Scientist: The target is isochorismate-pyruvate lyase from Ruminiclostridium: MKEELEAVRAEIDNIDNIIVDSLVKRINCVLKVVKYKTSEEDVIGCDRVKIVLDKVRNKAIEAGGHEEMIVEIYKQIIDVLTDMQLEILRSRNE

The starting nanobody, numbered sequentially, is: QVQLVESGGGLVQPGGSLRLSCAASGIISTANFLGWYRQAPGKQRELVARSTRFIPPTYADSVKGRFTISRDNDKSTVYLQMNSLKPEDTAVYYCNIETRRALSSEYDNSWGQGTQVTVSS

A model of the two together, with the target as the first chain:
Amino acid sequence: MKEELEAVRAEIDNIDNIIVDSLVKRINCVLKVVKYKTSEEDVIGCDRVKIVLDKVRNKAIEAGGHEEMIVEIYKQIIDVLTDMQLEILRSRNE
Amino acid sequence: QVQLVESGGGLVQPGGSLRLSCAASGIISTANFLGWYRQAPGKQRELVARSTRFIPPTYADSVKGRFTISRDNDKSTVYLQMNSLKPEDTAVYYCNIETRRALSSEYDNSWGQGTQVTVSS
Repeated sequence: MKEELEAVRAEIDNIDNIIVDSLVKRINCVLKVVKYKTSEEDVIGCDRVKIVLDKVRNKAIEAGGHEEMIVEIYKQIIDVLTDMQLEILRSRNE
Repeated sequence: QVQLVESGGGLVQPGGSLRLSCAASGIISTANFLGWYRQAPGKQRELVARSTRFIPPTYADSVKGRFTISRDNDKSTVYLQMNSLKPEDTAVYYCNIETRRALSSEYDNSWGQGTQVTVSS
């Protein structure tokens, strides 16, 4: 029981390496994209948000499910990165 | 809506220092923009310093190197350390917090009532 729990936790740690690496890469891509944005409407991009959430829902379905949880997680990813972009935009305009 | 109360203003000689505090009634760790603004008689309100979540603070050119904005999230308090004060720093200083509603273009925007800073010999 304890050994089995520790083995699963080690598996999670390995998966977290992949998740963190991918998130850092995504953040760096967003830092590149924000350079082309000139308004808060550009940054917030409500239509683009719907497109991304639809895509990740479909990706989750194809990967074996949990699409509702994946969409909720991606909402947070998008929201945090939108906040970072708004900070950058405002710093350029002042 | 977060309520804000400024304190720490007063009368000080040129070259002196003051520390302004802004006590918030709610959580500030997720606020997008925390700022100090000032308004001198006959002038428009202007940004003095802004703190954000993910990038370094922004300062007005007139206060760079003299003023420092900081925050204590555990105490829900925003500070402005003002050093090397000059007569032109005389103004009412206002605290401002902006928090964006998730996945939206809407902000909850809160202002304090202000604290007077007077720099005079």

Colleague: Every structure and binding outcome here is a computational prediction, not a measurement.

Scientist: What happens with arginine 53 to glycine, isoleucine 55 to threonine and arginine 100 to proline in the nanobody?

Colleague: In CDR2, Arg53 forms a salt bridge with target Asp83, and Ile55 packs against target Glu87 and Ile88. Arg100 in CDR3 pairs with target Asp79 and Asp83. Predicted binding is much weaker, with no reliable pose. Removing two positive charges from this acidic patch probably contributes.

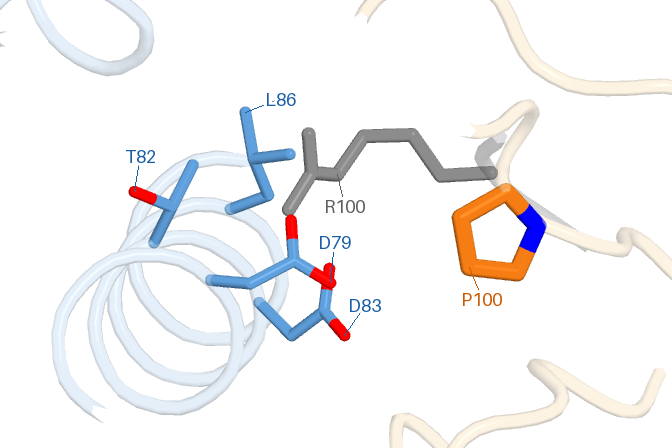
Arginine 100 to proline, overlaid on the earlier pose near target Asp79 and Asp83, with the old side chain gray, the new orange and target residues blue. Here and below, any dashes link polar atoms that lie close in one sampled model; the description keeps to bonds found in a majority of the models.

Scientist: And threonine 52 to isoleucine with isoleucine 55 to threonine?

Colleague: Both touch target Glu87, Thr52 through a hydrogen bond. The predicted effect is negative. Ile52 cannot make that bond, and Thr55 adds its own but loses the packing against target Glu87 and Ile88. Either loss could matter.

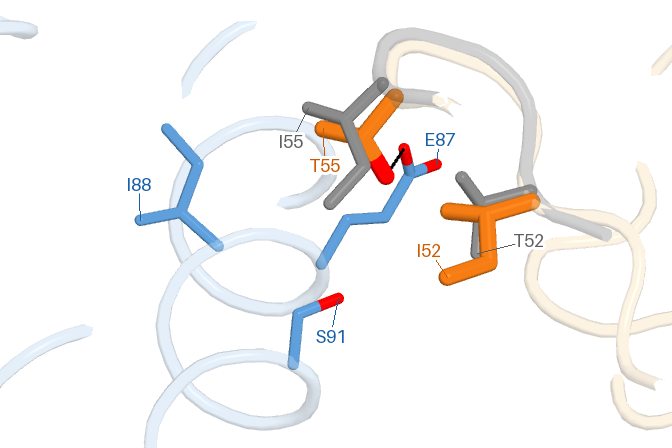
Threonine 52 to isoleucine and isoleucine 55 to threonine, with target Glu87, Ile88 and Ser91.

Scientist: What about serine 104 to glutamate?

Colleague: Ser104 in CDR3 only grazes target Ile44. Predicted binding is essentially unchanged. Glutamate is equally peripheral, so the starting design remains the current lead.

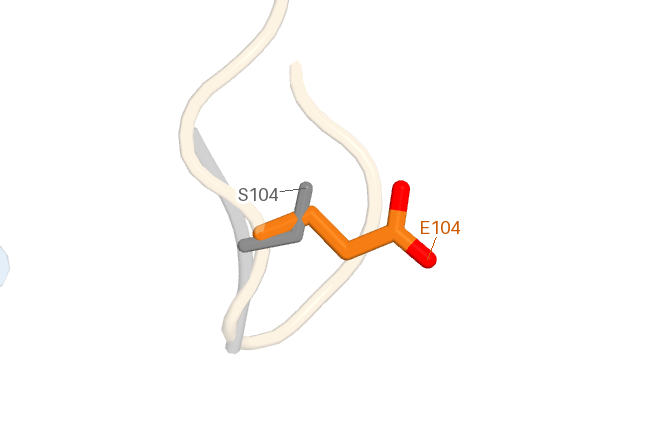
Serine 104 to glutamate, with no target residue close enough to draw.

Scientist: How about phenylalanine 33 to valine, serine 104 to asparagine and serine 105 to glycine?

Colleague: Phe33 in CDR1 rests against target Leu86, Glu87 and Arg90, while the serines brush target Ile44. This variant is expected to be a far weaker binder. No dependable pose emerges, and the missing aromatic ring is the likeliest cause, though it is not isolated.

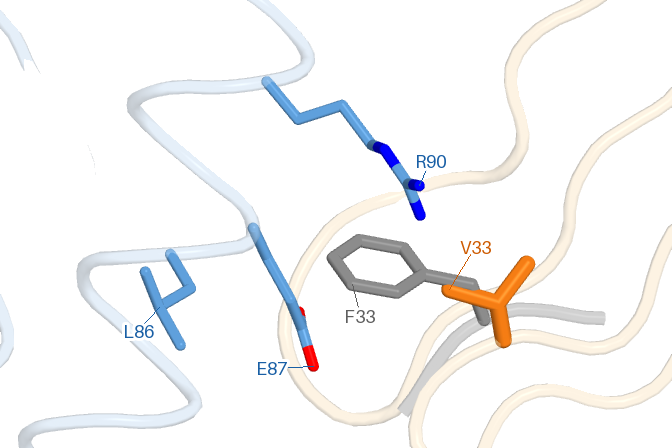
Phenylalanine 33 to valine, with target Leu86, Glu87 and Arg90.

Scientist: Suppose we take arginine 50 to histidine and arginine 53 to histidine?

Colleague: Arg50 in CDR2 pairs with target Glu94, despite lying against the like-charged target Arg90. Arg53 pairs with target Asp83. The substitutions are predicted to destabilize the complex. Both salt bridges disappear, as does Thr52's hydrogen bond. Histidine, shorter and mostly neutral, seems a poor stand-in.

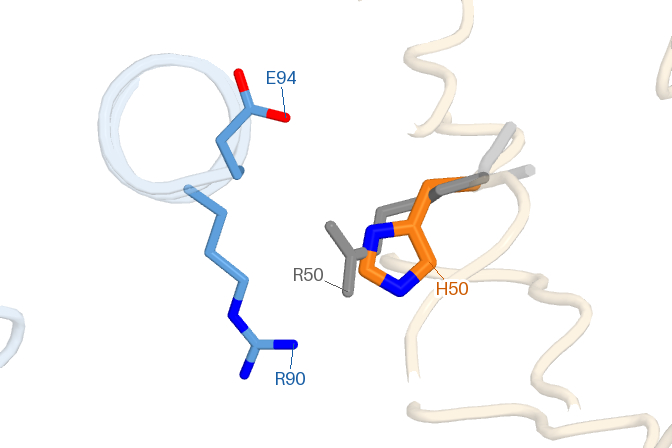
Arginine 50 to histidine, with target Arg90 and Glu94.

Scientist: What of isoleucine 55 to arginine with tyrosine 107 to tryptophan?

Colleague: Ile55 lies against target Glu87 and Ile88, and Tyr107 in CDR3 skims target Glu40, Leu86 and Arg90. This variant is predicted to bind more tightly and becomes the current lead. Arg55 preserves the old contacts, while Trp107 packs against target Glu40 and Leu86 and hydrogen-bonds to Glu40. The larger ring may help, as may extra positive charge near an acidic surface.

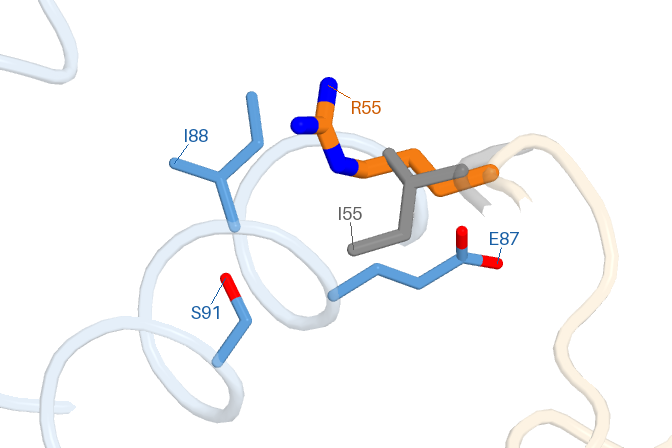
Isoleucine 55 to arginine, with target Glu87, Ile88 and Ser91.

Scientist: How do asparagine 32 to proline, phenylalanine 33 to valine and serine 105 to aspartate fare?

Colleague: Asn32 in CDR1 hydrogen-bonds to target Asp83, Phe33 covers target Glu87 and Arg90, and Ser105 grazes target Ile44. The predicted effect is strongly negative. Pro32 loses the bond, Val33 hardly reaches the target, and Arg100 loses its bond to the backbone of target Asp79. Disturbing CDR1 may loosen neighboring contacts too.

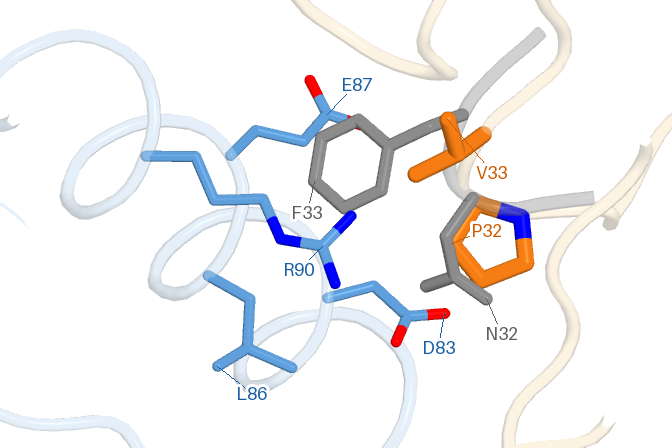
Asparagine 32 to proline and phenylalanine 33 to valine, with target Asp83, Leu86, Glu87 and Arg90.

Scientist: And threonine 30 to asparagine with threonine 52 to lysine?

Colleague: Thr30 in CDR1 has no lasting target contact, and Thr52 hydrogen-bonds to target Glu87. Predicted binding stays about level, so neither is kept. Asn30 remains unengaged, and Lys52 bonds to target Ser91 instead, perhaps an even trade.

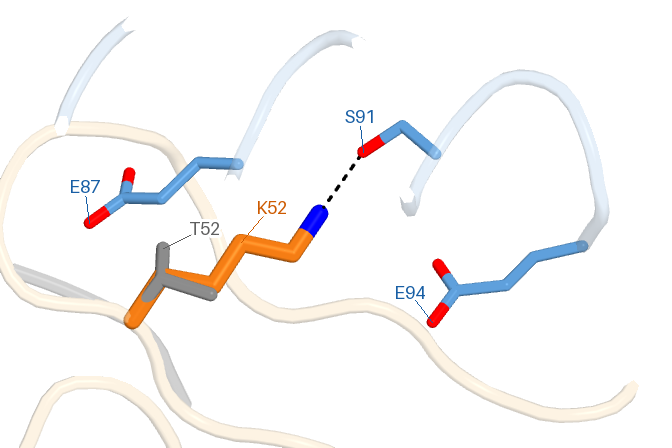
Threonine 52 to lysine, with target Glu87, Ser91 and Glu94.

Scientist: What does arginine 100 to serine do?

Colleague: Arg100 bridges target Asp79 and Asp83, bonds to the backbone of Asp79, and packs against target Thr82 and Leu86. The variant is predicted to bind far more weakly, with no trustworthy pose. This lone substitution marks Arg100 as an anchor, presumably because it supplies both reach and charge.

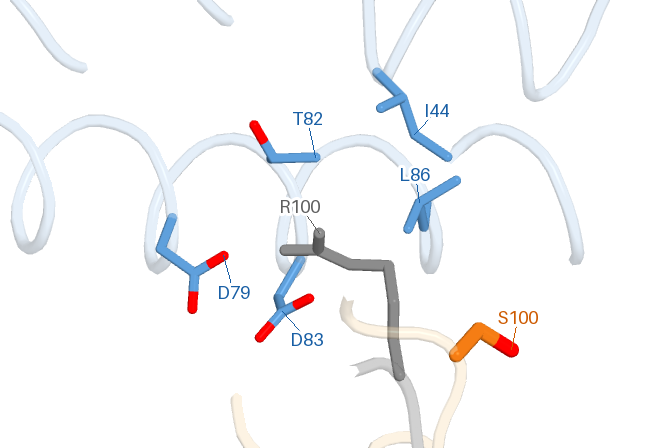
Arginine 100 to serine, overlaid on the earlier pose near target Asp79, Thr82, Asp83 and Leu86.

Scientist: What about threonine 52 to lysine with serine 105 to alanine?

Colleague: Thr52 bonds to target Glu87, and Ser105 brushes target Ile44. The predicted effect is neutral, and the current lead stands. Lys52 reaches target Ser91 and forms a salt bridge with target Glu94, which the nanobody's Thr58 now also contacts. These additions bring no evident benefit.

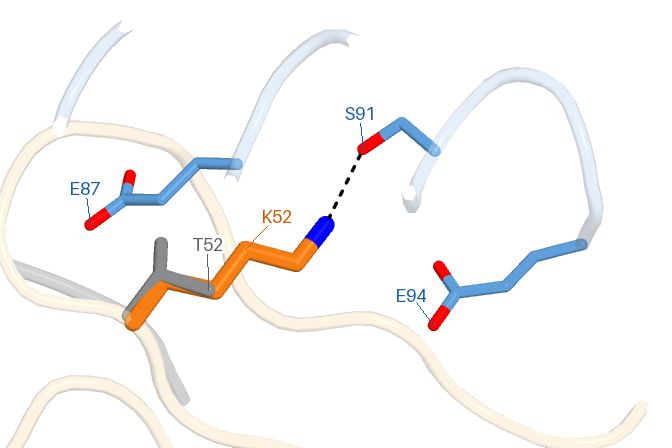
Threonine 52 to lysine, with target Glu87, Ser91 and Glu94.

Scientist: Consider phenylalanine 54 to histidine, arginine 55 to proline and glutamate 98 to arginine.

Colleague: Phe54 in CDR2 nestles against target Val80, Asp83, Met84 and Glu87. Its backbone and Arg55's both bond to that glutamate, while Glu98 in CDR3 pairs with target Arg90. The trio is predicted to destabilize the complex severely, leaving no credible pose. Histidine is more polar, proline lacks a backbone NH, and Arg98 would face a like charge. Any could be responsible.

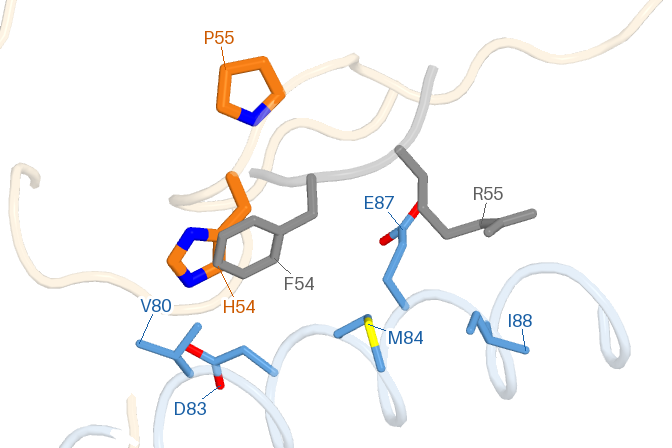
Phenylalanine 54 to histidine and arginine 55 to proline, with target Val80, Met84, Glu87 and Ile88.

Scientist: And proline 57 to alanine?

Colleague: Pro57 in CDR2 makes no steady contact with the target. Predicted binding hardly moves. Alanine makes none either, and is not kept.

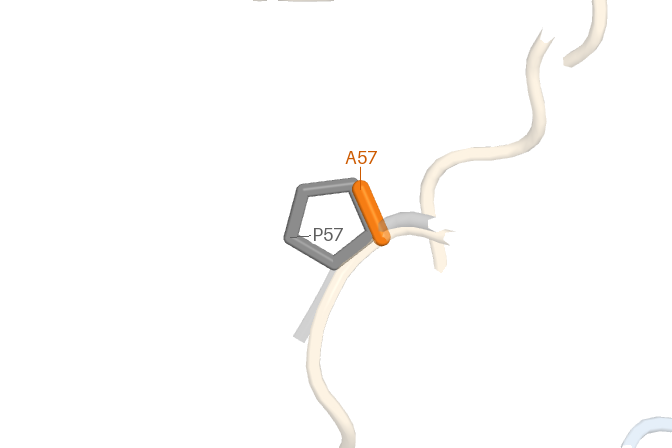
Proline 57 to alanine, with no target residue close enough to draw.

Scientist: What comes of phenylalanine 33 to glutamine, glutamate 98 to glutamine and serine 104 to glutamate?

Colleague: Phe33 and Glu98 both engage target Arg90, by packing and by charge, while Ser104 is marginal. Predicted binding is much weaker, and the pose is uncertain. Glu104 was tolerated alone, which points toward the lost ring, the lost charge or both.

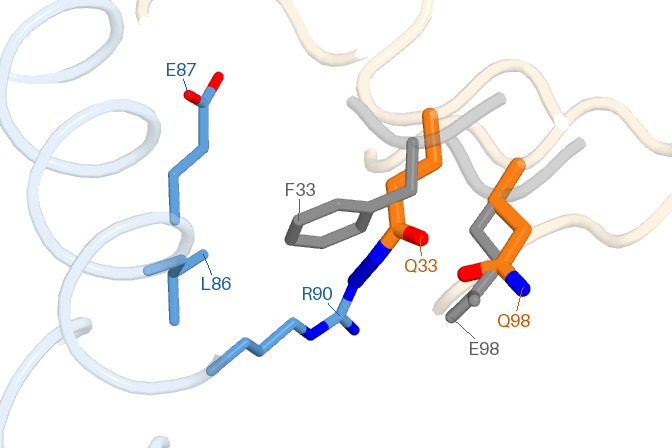
Phenylalanine 33 to glutamine and glutamate 98 to glutamine, with target Leu86, Glu87 and Arg90.

Scientist: How about threonine 52 to arginine, arginine 100 to histidine and tryptophan 107 to asparagine?

Colleague: Thr52 bonds to target Glu87, Arg100 holds target Asp79 and Asp83, and Trp107 meets target Glu40 and Leu86. A far weaker binder is expected, with no convincing pose. Losing Arg100 could suffice, judging by the serine variant, though the others may contribute.

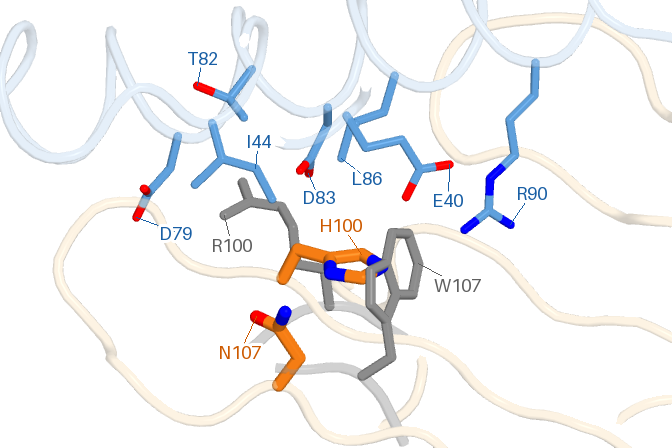
Arginine 100 to histidine and tryptophan 107 to asparagine, with target Glu40, Asp79, Asp83 and Leu86.

Scientist: What about proline 56 to serine, proline 57 to alanine and alanine 102 to phenylalanine?

Colleague: Neither CDR2 proline steadily touches the target, and Ala102 in CDR3 just reaches target Asp79. The set is predicted to stabilize the complex, making this variant the current lead. Phe102 spreads across target Lys75, Gln76 and Asp79, plausibly burying more surface. Ser56 and Ala57 stay unengaged, but an effect on loop shape remains possible.

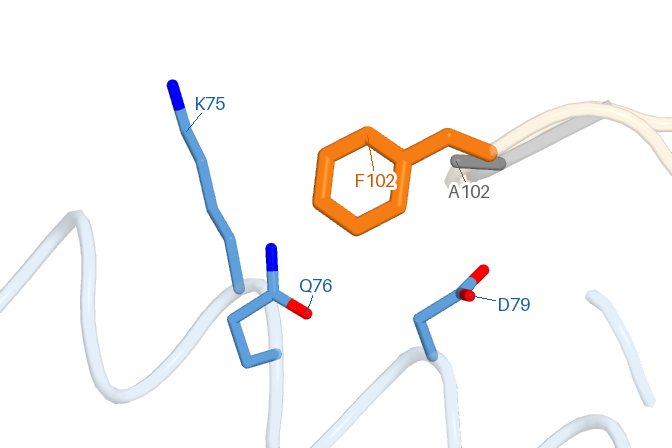
Alanine 102 to phenylalanine, with target Lys75, Gln76 and Asp79.

Scientist: And phenylalanine 54 to tyrosine, serine 105 to histidine and tryptophan 107 to methionine?

Colleague: Phe54 sits against target Val80 and Met84, Ser105 grazes target Ile44, and Trp107 bonds to target Glu40 and packs against target Leu86. This variant is predicted to bind more weakly. Tyr54 keeps the old contacts and His105 settles against target Ile44, but Met107 loses both of tryptophan's partners, which may explain the decline.

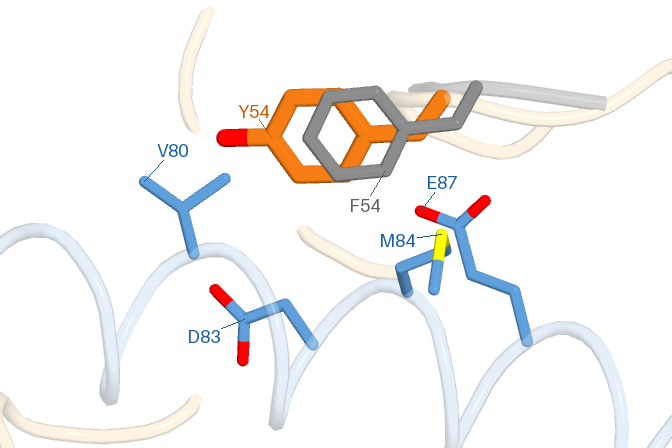
Phenylalanine 54 to tyrosine, with target Val80, Asp83, Met84 and Glu87.

Scientist: What happens with phenylalanine 33 to tyrosine and arginine 50 to tyrosine?

Colleague: Phe33 touches target Glu87 and Arg90, and Arg50 pairs with target Glu94. The predicted effect is negative. Tyr33 retains only target Arg90, Tyr50 replaces the salt bridge with a hydrogen bond and packing, and Arg55 slips off target Ile88. Lost charge and poorer packing may both matter.

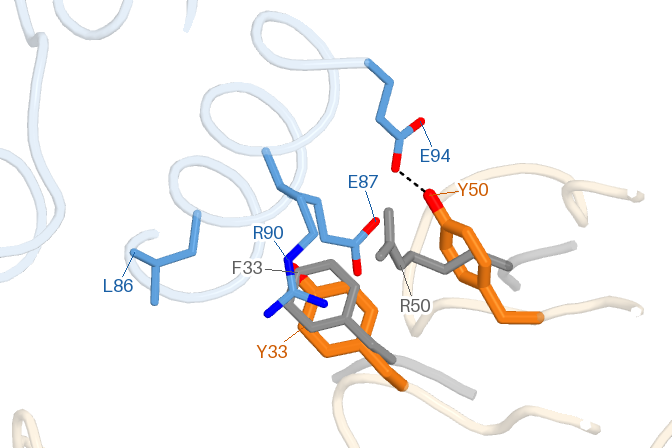
Phenylalanine 33 to tyrosine and arginine 50 to tyrosine, with target Glu87, Arg90 and Glu94.

Scientist: And threonine 52 to lysine by itself?

Colleague: Thr52 still packs against and bonds to target Glu87. Predicted binding is stronger, so this becomes the current lead. Lys52 keeps the packing and bonds to target Ser91, while Thr58 engages target Glu94. Similar contacts accompanied no gain earlier, so they don't fully explain this one. The surrounding substitutions may matter.

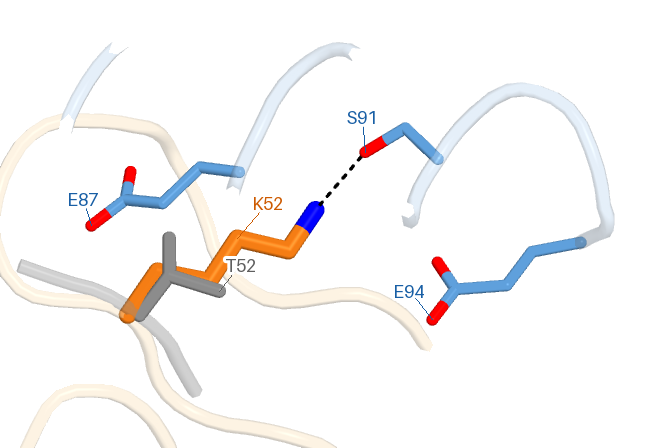
Threonine 52 to lysine, with target Glu87, Ser91 and Glu94.

Scientist: Which design comes out best overall?

Colleague: That one, which is expected to be a much stronger binder than the starting nanobody. It carries the new Lys52, Arg55, Ser56, Ala57, Phe102 and Trp107: QVQLVESGGGLVQPGGSLRLSCAASGIISTANFLGWYRQAPGKQRELVARSKRFRSATYADSVKGRFTISRDNDKSTVYLQMNSLKPEDTAVYYCNIETRRFLSSEWDNSWGQGTQVTVSS

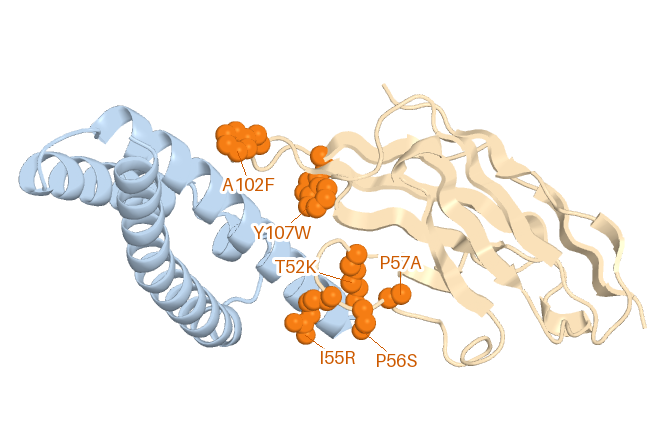
The whole final complex, with the target pale blue, the binder pale orange and side chains that differ from the start as orange spheres.

Scientist: So what does this target want from a binder?

Colleague: The predictions favor positive charges facing its acidic, largely helical surface: above all Arg100 at target Asp79 and Asp83, along with Arg53 at target Asp83 and Arg50 at target Glu94. Target Arg90 suits an acidic partner, Glu98. They also favor aromatic packing from Phe33, Phe54, Phe102 and Trp107, although none was varied alone. Asn32 supplies a hydrogen bond to target Asp83, and the backbone at positions 53 to 55 holds target Glu87. Long basic side chains fit positions 52 and 55, though the benefit of Lys52 depends on context.

The predictions argue against replacing Arg100, shrinking the rings at 33 and 107, removing the negative charge at 98, or putting proline at 32 or 55, though all but the first rest on combined substitutions. Peripheral positions such as 57 and 104 appear tolerant, with little to gain alone.